# Mutating a nanobody against a universal stress protein

A helix-borne tyrosine stands out as the only aromatic residue at this site on a universal stress protein from Deinococci. Around it lie leucine- and proline-bearing loops and strands that mix hydrophobic with acidic side chains. All structures and outcomes here were computed rather than measured, so every effect on binding is a prediction.

Target sequence: MYKRILLPTDGSPCSEKALRQGLELAKTLGAQATVLYVIEDPTAHLPLLPEGVPYEVQLYEDLRRSADAALARAKEIADEVGVPVRTEQLEGLPVPAIVEAAKAYDLVVMGTHGRTGMEKLLLGSVTDGVLHRTHTPVLVVRCA

Starting nanobody: EVQLVESGGGLVQAGGSLRLSCVASGIIVRFSRLAWYRQPPGNERDWVATIRGDQTVYADSVKGRFTVSRDNAKNTLYLQMNSLEPEDTATYYCWDYFNKIWGQGTLVTVSS

Modelled complex:
Amino acid sequence: MYKRILLPTDGSPCSEKALRQGLELAKTLGAQATVLYVIEDPTAHLPLLPEGVPYEVQLYEDLRRSADAALARAKEIADEVGVPVRTEQLEGLPVPAIVEAAKAYDLVVMGTHGRTGMEKLLLGSVTDGVLHRTHTPVLVVRCA
Amino acid sequence: EVQLVESGGGLVQAGGSLRLSCVASGIIVRFSRLAWYRQPPGNERDWVATIRGDQTVYADSVKGRFTVSRDNAKNTLYLQMNSLEPEDTATYYCWDYFNKIWGQGTLVTVSS
């Protein structure tokens, strides 16, 4: 039934809890697991420059480093669970990027909150947005 | 793995039109900052156009003649080239800024 599982992460404790549970599920089902980090370009609101400028190159290097760190942490969790993972990084806004990526998967596993999670909210804006827009089944893992 | 594969190049007479494709995998074209470059024979690669989201910018030499577009369902970037001139003869490449990945290129030859 579920052969390919997408595991979005933003490096937060909530996303890591969901990641661990999704990896346990993938192990039990013998499913392929892919961890996804969405790289949000902070300059997306600015006028597009012809070739880009040096500061944009450095910004992309910093964004790449942050993505690598989050995905390295995800691999550590996968090692602890005992299941291999693929890792991917995609440019974009979290909701649209996850929705687009999910088209290639049978299940998405997400936490209730992300990096800016607020205890008083029932559901973080990214998870809520994905639920409203994707046709792919979503397993939501409650964070404390 | 990120891959970019260009196609659609060929021989065309001056004044003609040609549409290039760049099929991508490992990225989502709709969200990516992508560019077209071209390398005239014996010269360095020249920037042609860049797209990100709904914004597109063009080199002065191609403004009004070239148009960049996307087909999100096919994860494909396009370059529509109209009013082609012999100086447009080059190998055309797509480029992904974030991953620093080039395609293999597709040759366009414009005869006078």

Each variant was made from, and compared with, the best design so far, called the current lead. Mutations are always the nanobody's, and numbering is sequential along each chain.

## R52G

R52G ranked worse than the starting design. In CDR2, Arg52 had hydrogen-bonded to the backbone of target Thr43 and Leu46 while resting against Ala44 and Leu48. The variant could not be placed reliably, probably because glycine offered neither the reach nor the side-chain donors to hold that loop.

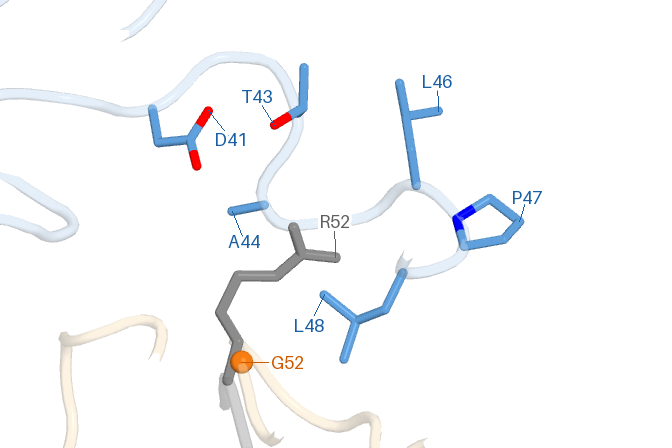
R52G, with the old residue gray, the new one orange and target residues, including Thr43, Leu46 and Leu48, blue. Each close-up shows one of several predicted models, with close polar atoms joined by dashes; the text counts only contacts that most of the models share.

## R33Y

Predicted affinity fell with R33Y. Arg33 of CDR1 had formed a salt bridge with target Glu56, touched Leu48 and bonded through its backbone to Glu91. No dependable pose emerged with tyrosine, suggesting that this acidic neighbourhood suited a flexible, positive side chain.

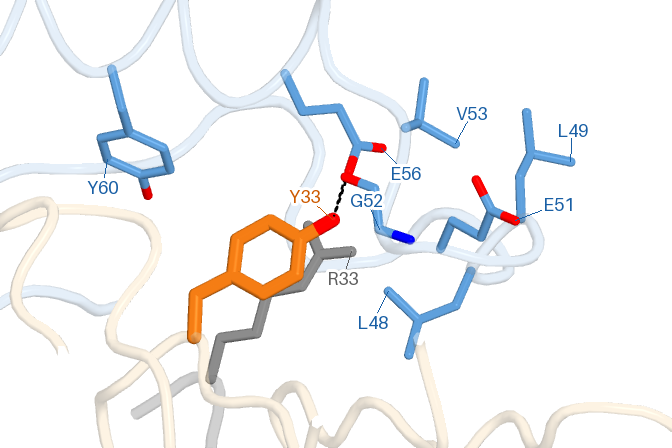
R33Y beside target Leu48, Glu56 and Tyr60.

## G26L

G26L had a negative predicted effect. Gly26 in CDR1 had only grazed target Gln89 and Leu90, and with leucine the binding mode became uncertain. Such sparse contacts did not explain the loss.

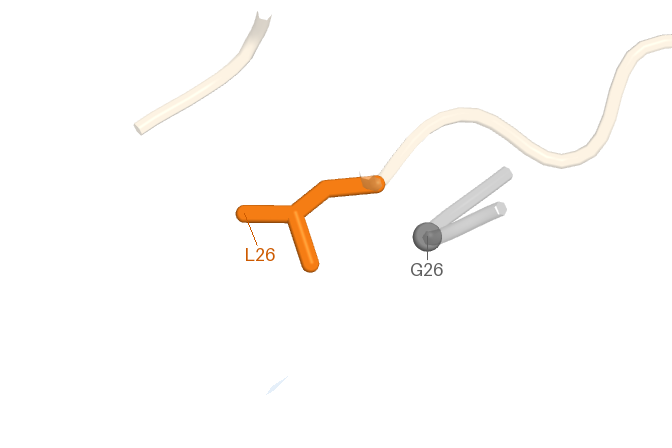
G26L, with no target residue near enough to draw.

## F98L and N99F

With F98L and N99F in CDR3, the modelled interface improved greatly, and this variant became the current lead. Leu98 kept the phenylalanine's packing against target Ile39, Tyr60 and Arg64 and its backbone bond to Arg64, while exchanging Leu63 for Glu91. Where Asn99 had merely brushed target Arg64, Phe99 lay against Ile39 and Gln89. Nanobody Arg52 also gained a salt bridge to target Asp41. Broader hydrophobic coverage of the strands may have helped, although neither mutation was tested alone.

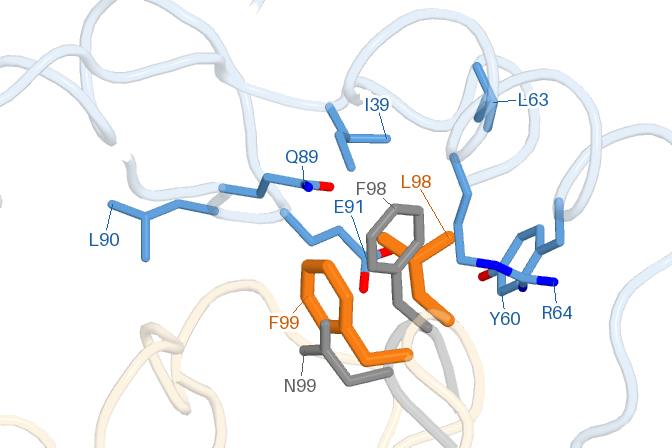
F98L and N99F among target Ile39, Tyr60, Arg64 and Gln89.

## I27F

I27F ranked far worse than the current lead. This CDR1 position stayed peripheral, skimming target Gln89 instead of Leu90. Nanobody Tyr97 gained contact with target Val53, but Ile28 left target Glu100 and Arg33 lost its bond to the Val53 backbone. The ring may therefore have done its harm indirectly.

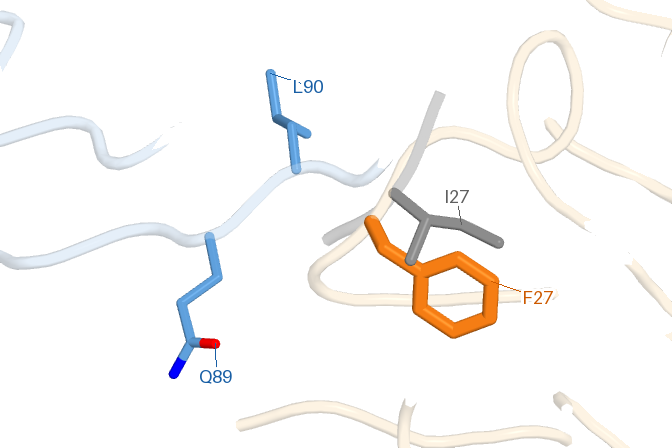
I27F near target Gln89 and Leu90.

## G26N and Y97F

Together, G26N and Y97F were predicted to impair binding. Asn26 scarcely reached the target. In CDR3, Tyr97 had hydrogen-bonded to the backbone of target Glu51 and touched Gly52; Phe97, lacking the hydroxyl, leaned on Glu51 and Tyr60. Nanobody Arg33 also switched its salt bridge from target Asp41, its partner in the current lead, to Glu56. The missing hydroxyl was a plausible but unisolated cause.

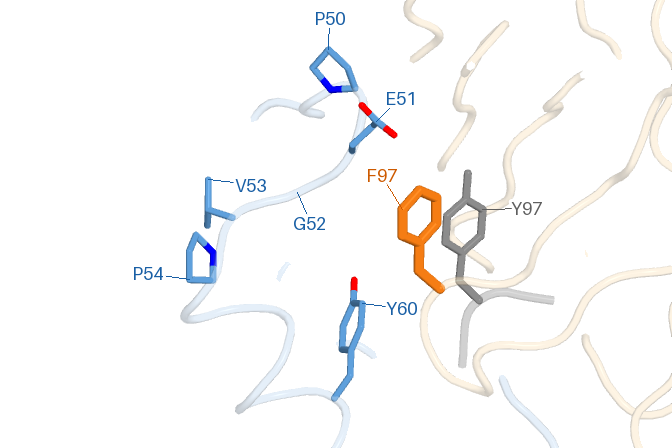
Y97F beside target Glu51, Gly52 and Tyr60.

## G26N, V57I and Y97F

The modelled interface deteriorated sharply with G26N, V57I and Y97F. In CDR2, Ile57 extended the valine's contact with target Leu48 to Leu49 and Pro50. Asn26 remained marginal, and Phe97 again lacked the bond to target Glu51. Adding V57I to the previous pair thus deepened the loss despite the extra packing.

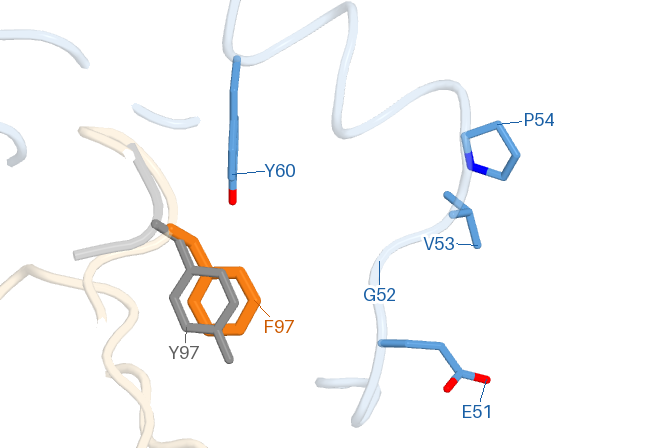
Y97F in the triple variant, near target Glu51, Val53 and Tyr60.

## F31Y and V57I

Predicted affinity fell steeply with F31Y and V57I. Phe31 in CDR1 had covered target Gly92, Pro96 and Ala97, and tyrosine gave up Ala97. Ile57 again spread along target Leu48, Leu49 and Pro50, while nanobody Arg33 lost its bonds to the backbone of target Gly52 and Val53. Those losses may have outweighed the added packing.

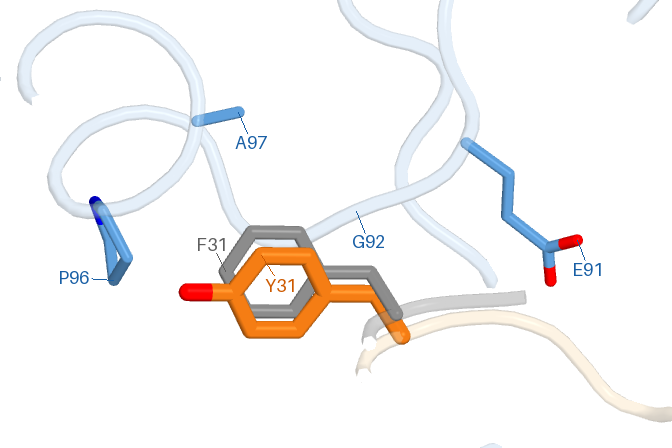
F31Y beside target Gly92, Pro96 and Ala97.

## T50M and Y97L

The variant carrying T50M and Y97L ranked far worse. Thr50 in CDR2 and Tyr97 had each hydrogen-bonded to the backbone of target Glu51 and rested on Gly52. Both replacements lacked a hydroxyl, which may be why no convincing complex was found.

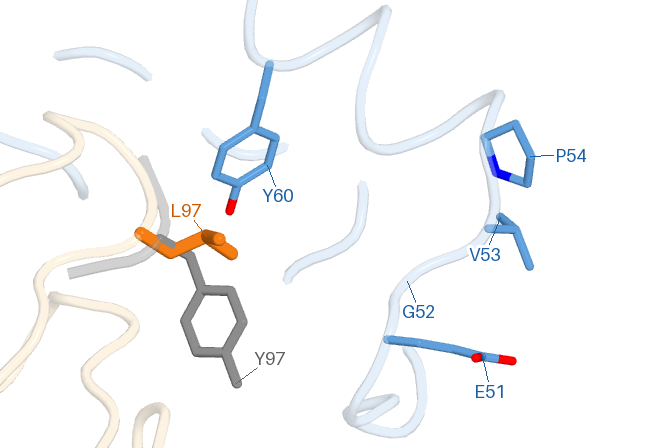
Y97L near target Glu51, Gly52 and Tyr60.

## F31E, S32K and Q55L

The predicted effect of F31E, S32K and Q55L was strongly negative, and the pose was unresolved. Glutamate put a charge where Phe31 had met the nonpolar patch around target Pro96. Lysine replaced a serine that had hardly reached target Glu91, and leucine could not reproduce the bonds from CDR2's Gln55 to the backbone of target Leu46 and Leu48. Any of these could have contributed.

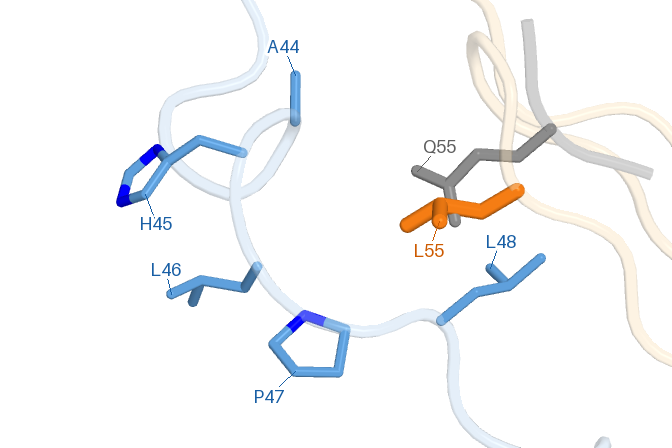
Q55L beside target Leu46, Pro47 and Leu48.

## L98T

L98T was predicted to impair binding severely. Leu98 had nestled among target Ile39, Tyr60, Arg64 and Glu91, whereas threonine yielded no trustworthy placement. A shorter, more polar side chain probably filled that space poorly.

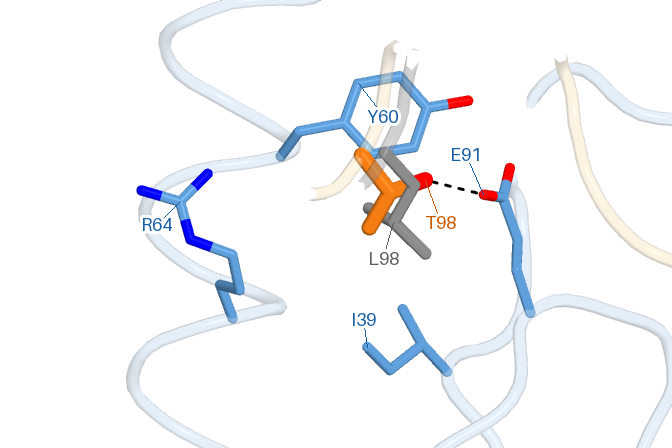
L98T among target Ile39, Tyr60, Arg64 and Glu91.

## F31Y, V57I and K100A

Predicted affinity rose with F31Y, V57I and K100A, and all three passed into the current lead. Lys100 in CDR3 had paired with target Glu61 but also sat near the positive Arg64, which alanine only brushed. The nanobody shifted, so that its Gly26 and Ile28 formed backbone-to-backbone bonds with target Glu91. Tyr31 met target Gly92, Leu93 and Pro96, and Ile57 spanned target Leu48 to Pro50.

F31Y and V57I had ranked far worse on the same lead, so K100A made the difference in this combination, perhaps by relieving repulsion and allowing the new pose.

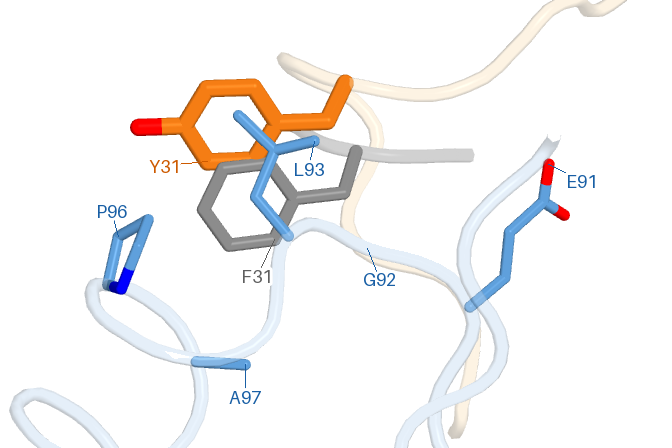
F31Y beside target Gly92, Leu93 and Pro96.

## R52V, Q55F and L98Q

R52V, Q55F and L98Q together ranked far worse than the new lead, with no reliable binding mode. Valine removed Arg52's bonds to the backbone of target Ala44 and Leu46, and Gln98 brought a polar amide to the patch at target Ile39 and Tyr60. Gln55 had by now made little contact, so the other two mutations were likelier causes.

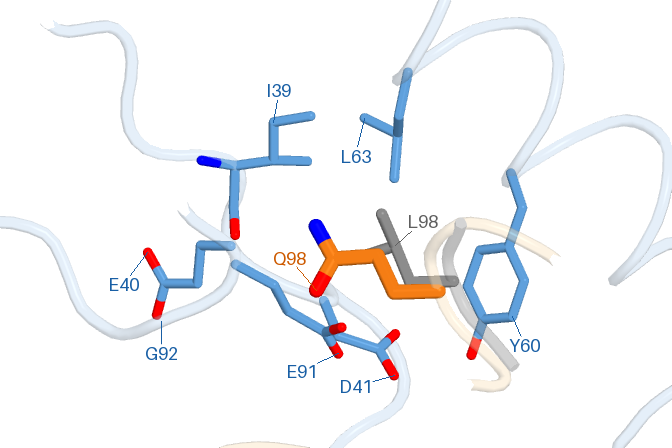
L98Q, with the variant laid onto the earlier design's pose, near target Ile39, Asp41, Tyr60 and Glu91.

## R33L, Y97L and F99I

With R33L, Y97L and F99I, the modelled interface deteriorated greatly. Both leucines found target Tyr60, but Arg33's salt bridge to target Glu56 and Tyr97's bond to the backbone of target Pro50 disappeared. Phe99 had covered target Ile39, Arg64, Gln89 and Glu91; isoleucine kept only Gln89. The backbone bonds from nanobody Gly26 and Ile28 also broke. The new hydrophobic contacts apparently could not compensate.

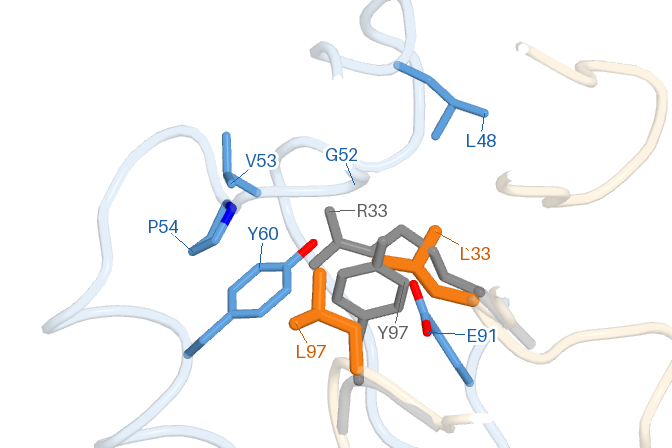
R33L and Y97L, with the old binder laid onto the new pose, near target Leu48, Val53 and Tyr60.

## A100S

A100S had a negative predicted effect. Serine, like alanine, only skimmed target Arg64, so local contacts offered no explanation. Farther away, nanobody Trp47 and Tyr97 lost their hold on target Pro50, although other contacts formed.

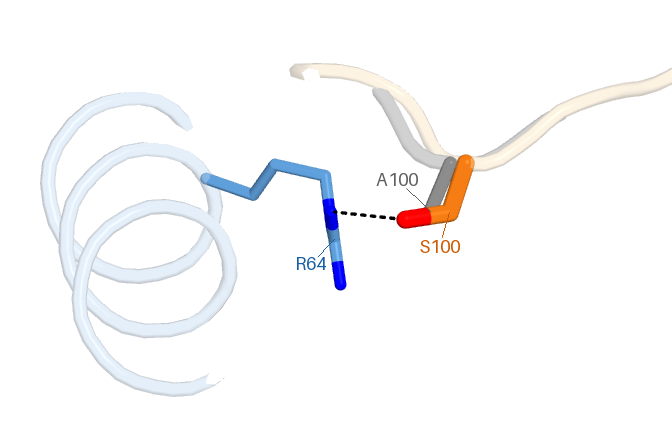
A100S near target Arg64.

## I27L and L98G

Predicted affinity fell sharply with I27L and L98G. Position 27 remained at the fringe, but Gly98 surrendered the leucine's packing against target Ile39, Asp41, Tyr60 and Glu91. The nanobody moved, and its Gly26 and Ile28 lost their backbone bonds to target Glu91. Emptying position 98 was the likelier cause, consistent with L98T.

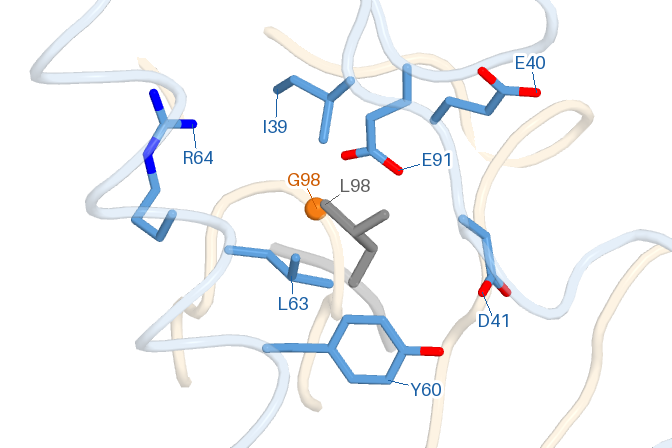
L98G among target Ile39, Asp41, Tyr60 and Glu91.

## G26N

G26N alone ranked better and became the current lead. Asn26 retained the backbone bond to target Glu91 and added hydrogen bonds to Glu88 and the backbone of Gln89. Nanobody Ile27 and Ile28 gained packing against target Glu91 and Leu90, respectively. Asparagine had scarcely reached this strand in earlier variants, so the intervening change of pose probably brought its amide within range.

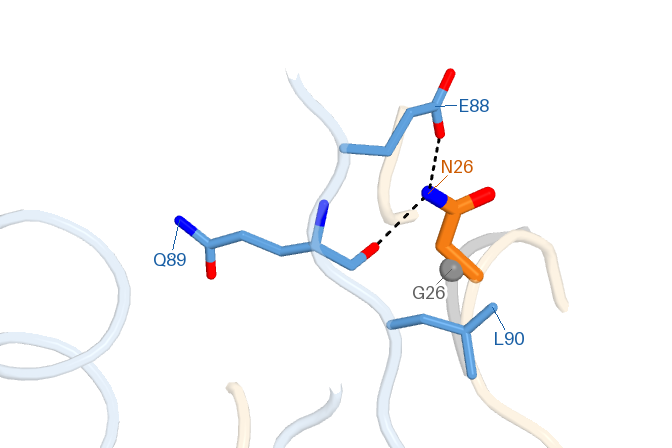
G26N beside target Glu88, Gln89 and Leu90.

## L98R

L98R was predicted to impair binding greatly. Leucine had fitted among target Ile39, Asp41, Tyr60 and Glu91, but arginine gave no credible pose. Despite the nearby acids, this space appeared to suit a hydrophobic side chain better than a long, charged one.

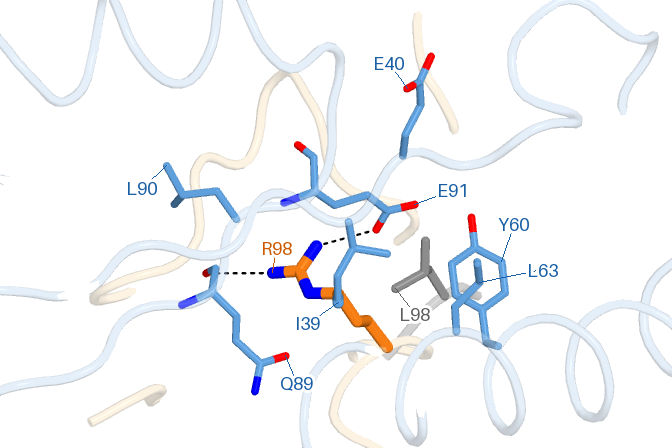
L98R among target Ile39, Tyr60 and Glu91.

## The final design

The best design was the G26N variant, which also carried F31Y, V57I, F98L, N99F and K100A. It ranked far better than the start, and its interface was predicted with confidence.

Final nanobody: EVQLVESGGGLVQAGGSLRLSCVASNIIVRYSRLAWYRQPPGNERDWVATIRGDQTIYADSVKGRFTVSRDNAKNTLYLQMNSLEPEDTATYYCWDYLFAIWGQGTLVTVSS

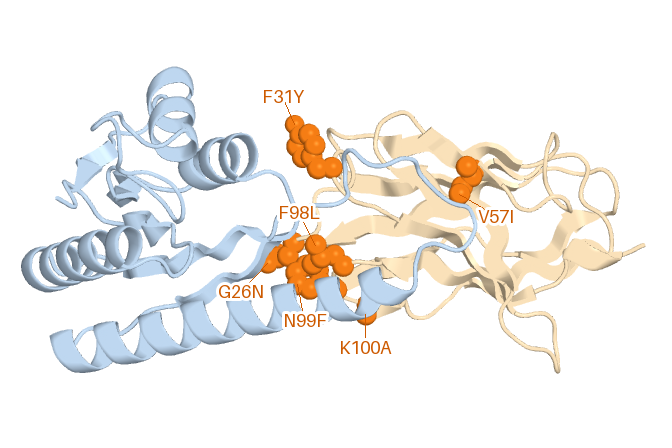
The final complex, with the target pale blue, the nanobody pale orange and side chains that differ from the start as orange spheres.

## What this target wants from a binder

The predictions favored a hydrophobic CDR3 anchor, with Leu98 against target Ile39 and Tyr60 and Phe99 across target Ile39 and Gln89 to Glu91. At nanobody position 100, near target Arg64, they preferred alanine to lysine or serine, at least alongside Tyr31 and Ile57. Those two residues packed near target Pro96 and Leu48, respectively, but neither was shown to help alone.

They also favored well-placed polar groups: the CDR1 backbone paired with target Glu91, Asn26 bonded to the same strand, Arg33 matched with target Glu56, and Arg52 holding the target backbone around Leu46.

The models argued against small, polar or charged residues at nanobody position 98, leucine at 26, phenylalanine at 27, and giving up either arginine. Replacing Tyr97 always accompanied a predicted loss, though it was never tested alone.